# Substitutions in a minibinder designed against VacJ

The target was the bacterial protein VacJ, possibly represented by a single domain. Its binding site consisted mostly of acidic loops, together with part of a helix. Every gain, loss and unchanged result described here was computed rather than measured, as were the structures.

Target sequence: MLNRGVLIARPRQPYLDWAAGLDDSGLVPDPDDEQTIYLIPSFEDDEEAWEIVEEIYAEVFERELDGWHTDEAAWPQNRDFAMFKEWFDIELHSVVEDLSSEEIIDDED

Starting binder sequence: SIEEYLSELFAVSKYRKHARKFANLLKQMREELKGLSPEERKEKMEKYRNHFRSAYKDEILRSNFLKILEEIENE

Backbone model:
Amino acid sequence: MLNRGVLIARPRQPYLDWAAGLDDSGLVPDPDDEQTIYLIPSFEDDEEAWEIVEEIYAEVFERELDGWHTDEAAWPQNRDFAMFKEWFDIELHSVVEDLSSEEIIDDED
Amino acid sequence: SIEEYLSELFAVSKYRKHARKFANLLKQMREELKGLSPEERKEKMEKYRNHFRSAYKDEILRSNFLKILEEIENE
């Protein structure tokens, strides 16, 4: 059992509206597509989990925006926690198991 | 091939997230192109190219995605 939890941020309608407004391509992310999995500190209940989310949401928000559009000038401004919760459907997992015998590394290439 | 261009990006960890998001968009792009006249298809493809030119500042990402779009257009 890893001493980690998992956070997934699925885009909600405000994110899709932002993405659609960037150009006239009609391309938007599909919330049902494969999403990034974020390793977060472990938690034992929902209250603890949401305290962690409130501490880290700003970075998650930026990573999700960067994944779609890398120009920060196009990103929404004044990104607070209330906006984060409106823009993303937050999925939390408290049980994380690593079935690999290999060391976890951060490949920064 | 499309698979070769995507595989090259997946092999580089800093591009993997963007390559995954592009791969997800392939389904949407192919579905949207169904039934379009050749003129409508050309027009839509140029809108896709404009999206990927503006969305990615990294030249390797942008170049690979535009090459994939060229292959899709010729399907």

The 75-residue binder faced the target with its second and third helices. Each binder mutant was compared with the reference, meaning the best design up to that point.

## K47R

K47R was predicted to leave binding essentially untouched. Arginine kept the lysine's contact from helix 3 to target D24 and added a salt bridge, which may be worth little in competition with water. The starting design remained the reference.

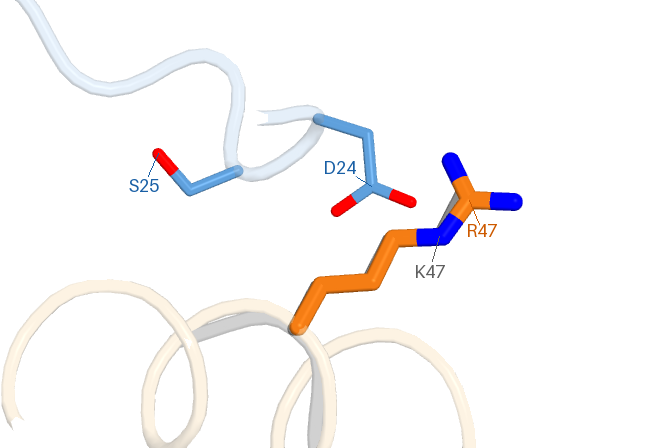
K47R, with the old side chain gray, the new one orange and target D24 and S25 blue. Each close-up shows one of several predicted models, with close polar atoms joined by dashes; only those that persist from model to model count as bonds in the text.

## K21L

According to the structural model, K21L left binding about the same. This helix 2 position traded contact with target G67 for contact with target W68, suggesting that its charge was dispensable. The edit was not kept.

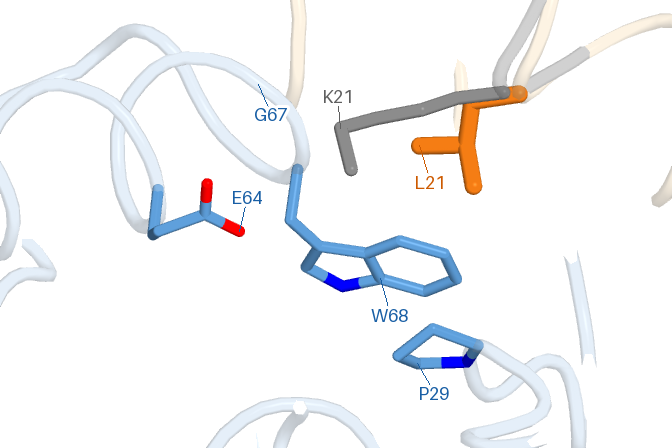
K21L with target P29, E64, G67 and W68.

## N24S

Predicted binding under N24S was preserved. Asparagine in helix 2 had rested against target D33, and the smaller serine hydrogen-bonded to it, apparently an even exchange. The reference stood.

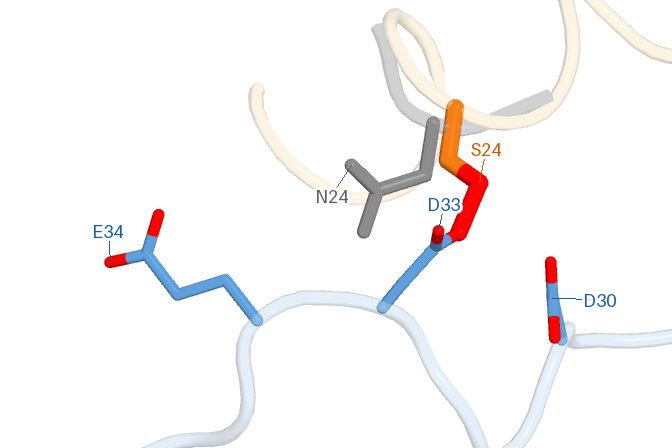
N24S with target D30, D33 and E34.

## K47V and H51M

The modelled interaction of the K47V and H51M mutant lost strength against the reference. In helix 3, position 47 shifted from target D24 to S25. Methionine retained the histidine's packing against target D23, S25, L27 and W68 but lacked its hydrogen bond to D23. That loss was a plausible cause, although neither edit was isolated. Both were dropped.

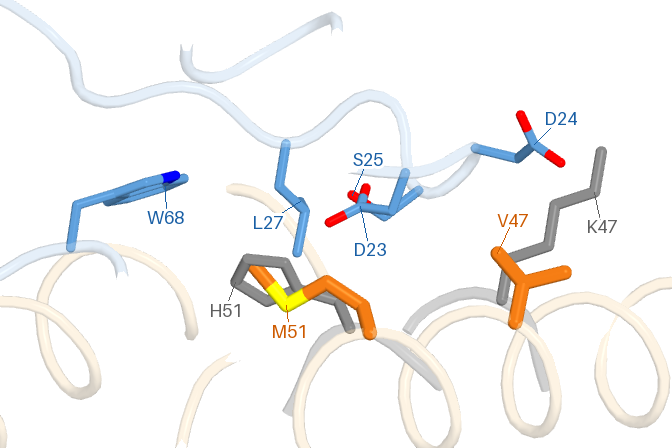
K47V and H51M with target D23, D24, S25, L27 and W68.

## L26V and E32Q

Together, L26V and E32Q were expected to improve binding. Binder position 26 in helix 2 had no persistent target contact before or after. Binder E32 had only grazed target S25, G26 and L27, whereas glutamine hydrogen-bonded to the G26 backbone. An amide can donate to a backbone carbonyl and avoids repulsion from an acidic surface, but L26V may also have contributed. This mutant became the reference.

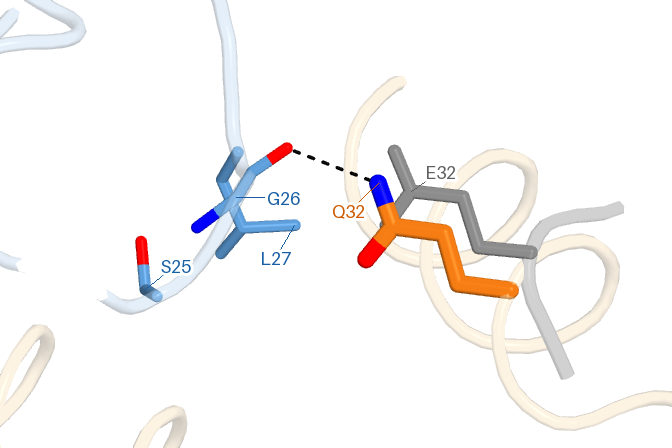
E32Q with target S25, G26 and L27.

## K21S

In the model, K21S left binding largely unaffected. Serine mostly gave up the lysine's contact with target G67, while binder R20 gained a hydrogen bond to target T36. Position 21 again appeared tolerant, and the reference was unchanged.

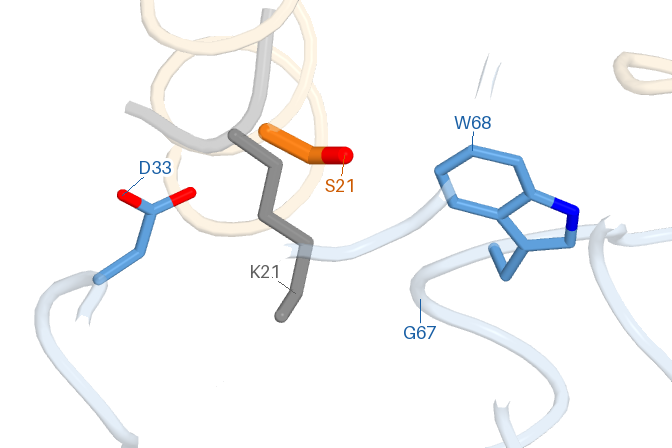
K21S with target D33, G67 and W68.

## K17Y and K57Q

Computed binding under K17Y and K57Q was impaired. Tyrosine in helix 2 lay against target G67 but lost the lysine's hydrogen bond to the target R63 backbone. At loop position 57, glutamine kept the backbone hydrogen bond to target T70 but no longer reached target D71. Each edit removed positive charge near an acidic surface, so either could have been responsible. Neither was kept.

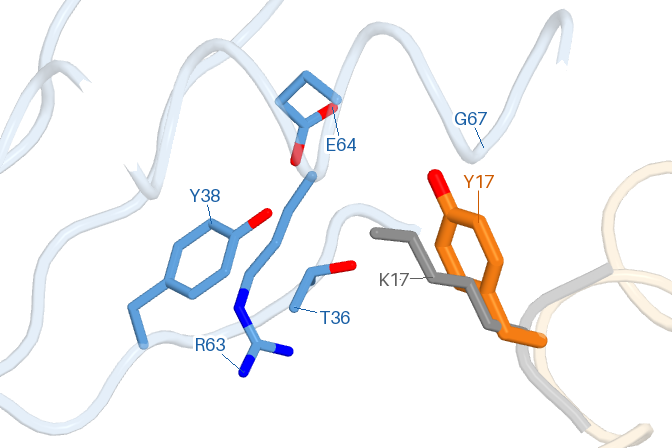
K17Y with target T36, Y38, R63, E64 and G67.

## R20K

The R20K mutant kept roughly the predicted strength of the reference. Arginine in helix 2 had formed salt bridges with target D33 and E34. Lysine maintained the bridge to E34, and binder H18 gained a hydrogen bond to target D66, perhaps compensating. Arginine was retained.

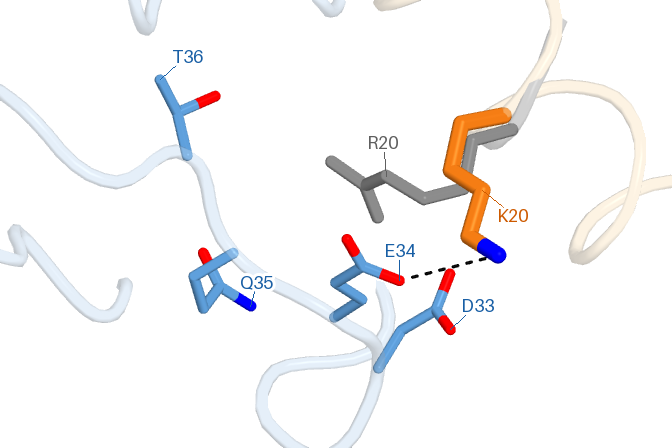
R20K with target D33, E34, Q35 and T36.

## F52M

F52M was predicted to improve binding. Phenylalanine in helix 3 had pressed against target L27, which methionine scarcely reached, so the local contacts did not explain the gain. Elsewhere, binder K17 met target T36, and binder H18 gained a hydrogen bond to target D66 and contact with target T70. The flexible methionine may have let the helices settle differently. This mutant became the reference.

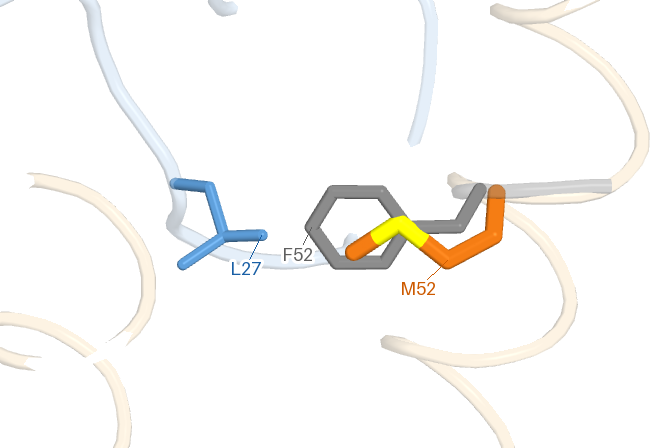
F52M with target L27.

## Q32H and Y56V

According to the model, Q32H with Y56V decreased binding. Histidine lost the glutamine's hydrogen bond to the target G26 backbone, while loop position 56 only skimmed the target with either side chain. The lost bond offered the simpler explanation, though Y56V could not be excluded. Both edits were discarded.

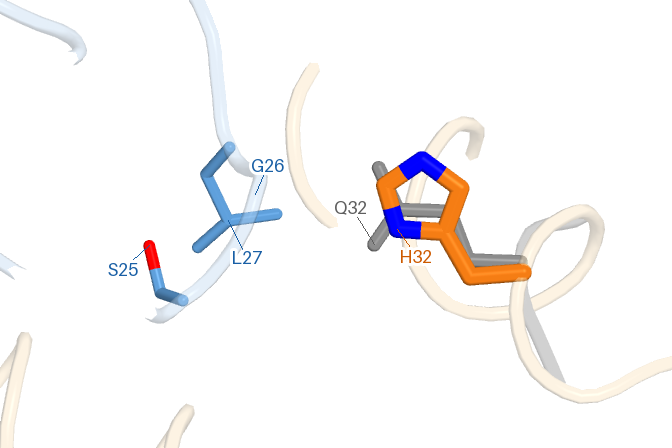
Q32H with target S25, G26 and L27.

## R20Y and K21R

Predicted binding under R20Y and K21R was weakened. Tyrosine replaced the salt bridges to target D33 and E34 with a hydrogen bond to E34. The new arginine at position 21 added a hydrogen bond to target Y15 and a salt bridge to target E64. These gains may have failed to offset the loss at position 20, but the edits were not separated. The reference stood.

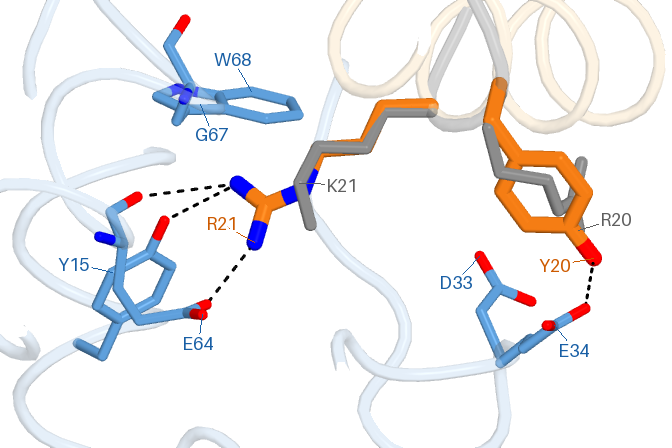
R20Y and K21R with target Y15, D33, E34, E64, G67 and W68.

## H51D

The H51D mutant lost a great deal of modelled strength against the reference. Aspartate hydrogen-bonded to target S25 but gave up the histidine's packing against target L27 and W68. It also put a negative charge beside target D23, formerly a hydrogen-bond partner. Repulsion and lost packing probably acted together, and the edit was rejected.

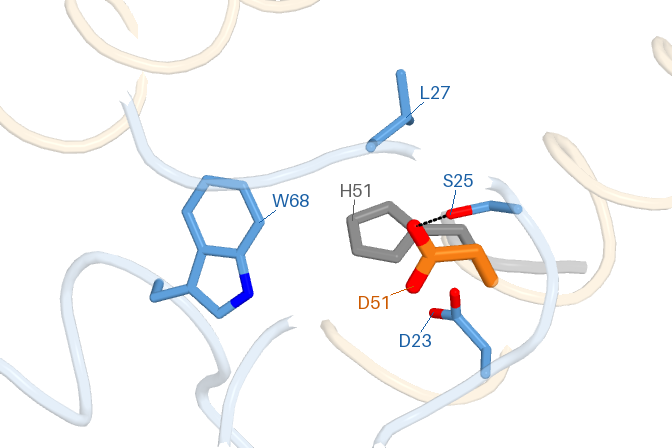
H51D with target D23, S25, L27 and W68.

## N24R

N24R was expected to compromise binding. Arginine stayed against target D33 but lost the asparagine's hydrogen bond to target D30, and binder R20 lost its salt bridge to D33. Despite the acidic surroundings, the added charge formed no salt bridge of its own. The edit was dropped.

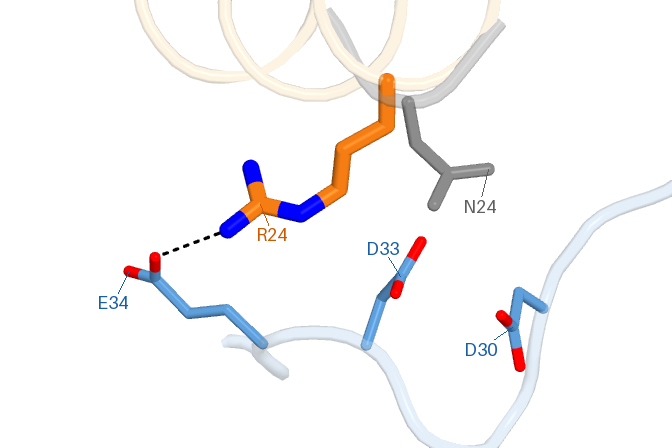
N24R with target D30, D33 and E34.

## K17Y and Y56F

In the structural model, K17Y with Y56F decreased binding sharply. Tyrosine at position 17 reached target E64 and G67 at the expense of target T36 and the R63 backbone. Binder S13 and H18 also lost hydrogen bonds to target D107 and D66, respectively, while position 56 stayed marginal. K17Y was the likelier cause, though it was not tested alone. Neither edit was kept.

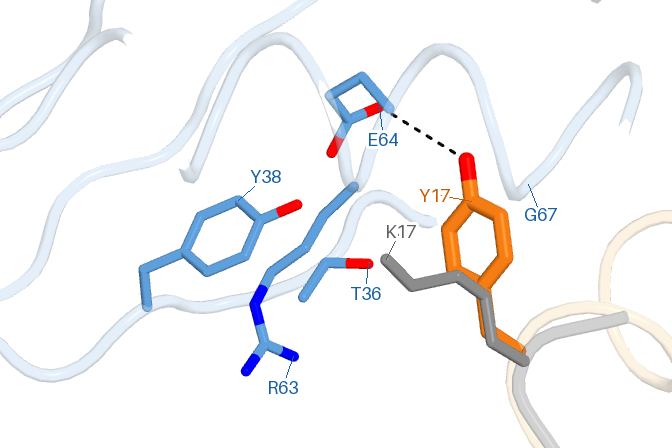
K17Y with target T36, Y38, R63, E64 and G67.

## Q32E and Y48S

Computed binding under Q32E and Y48S was severely impaired. Glutamate restored a negative charge and forfeited the hydrogen bond to the target G26 backbone. In helix 3, serine hardly reached target L27, against which tyrosine had rested. Both edits plausibly loosened the hold on the same target loop, and both were discarded.

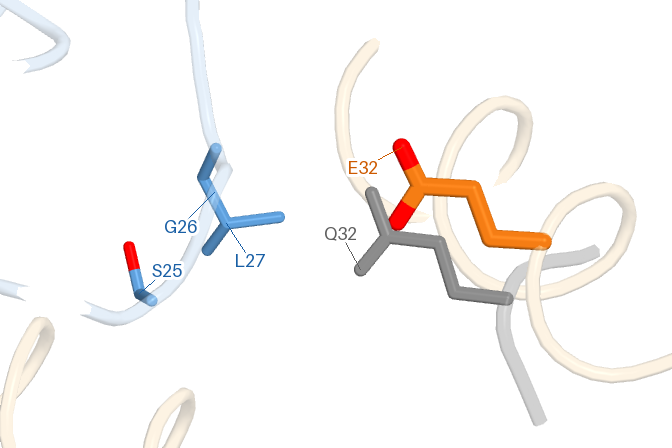
Q32E with target S25, G26 and L27.

## N24Y

The N24Y mutant kept about the predicted strength of the reference and was not adopted. As with N24R, the hydrogen bond to target D30 and the bridge from binder R20 to target D33 disappeared, so those losses alone could not explain the arginine result. Tyrosine lay against both target D33 and E34, which may have compensated.

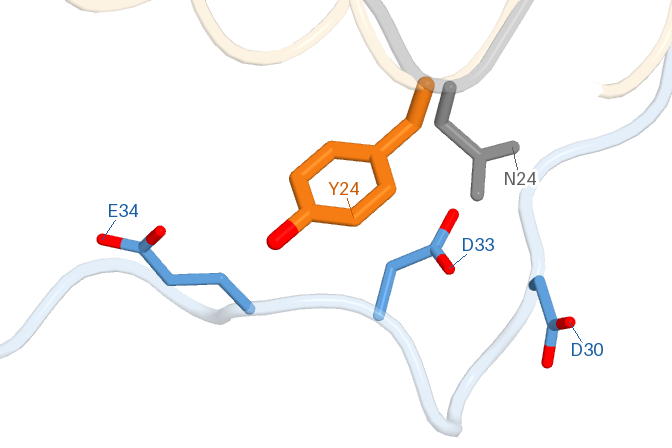
N24Y with target D30, D33 and E34.

## The design with L26V, E32Q and F52M

The best design carried L26V, E32Q and F52M. It ranked far above the start, and its interface was predicted with confidence.

Final binder sequence: SIEEYLSELFAVSKYRKHARKFANLVKQMREQLKGLSPEERKEKMEKYRNHMRSAYKDEILRSNFLKILEEIENE

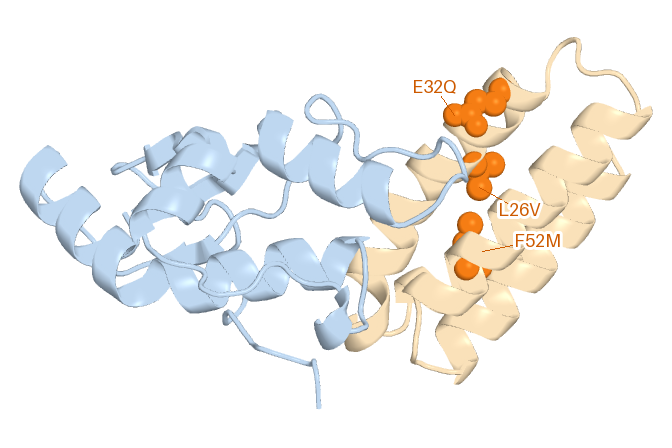
The final complex, with the target pale blue, the binder pale orange and side chains that differ from the start as orange spheres.

## What the predictions favored

The predictions favored histidine at binder position 51, hydrogen-bonded to target D23 and nestled against target L27 and W68, with methionine rather than phenylalanine at 52. Paired edits suggested, less firmly, glutamine at 32 and lysine at 17 to engage the target backbone, a large side chain at 48 to cover target L27, and a positive charge at 20 facing target E34. Binder H18, L25 and A55 also supported the modelled interface but were not varied.

Binder positions 21, 24 and 47 tolerated some substitutions without predicted benefit. The predictions disfavored aspartate at 51, arginine at 24, and combinations that put tyrosine at 17 or removed glutamine from 32. Even on this acidic site, well-placed hydrogen bonds and packing appeared to matter more than extra positive charge.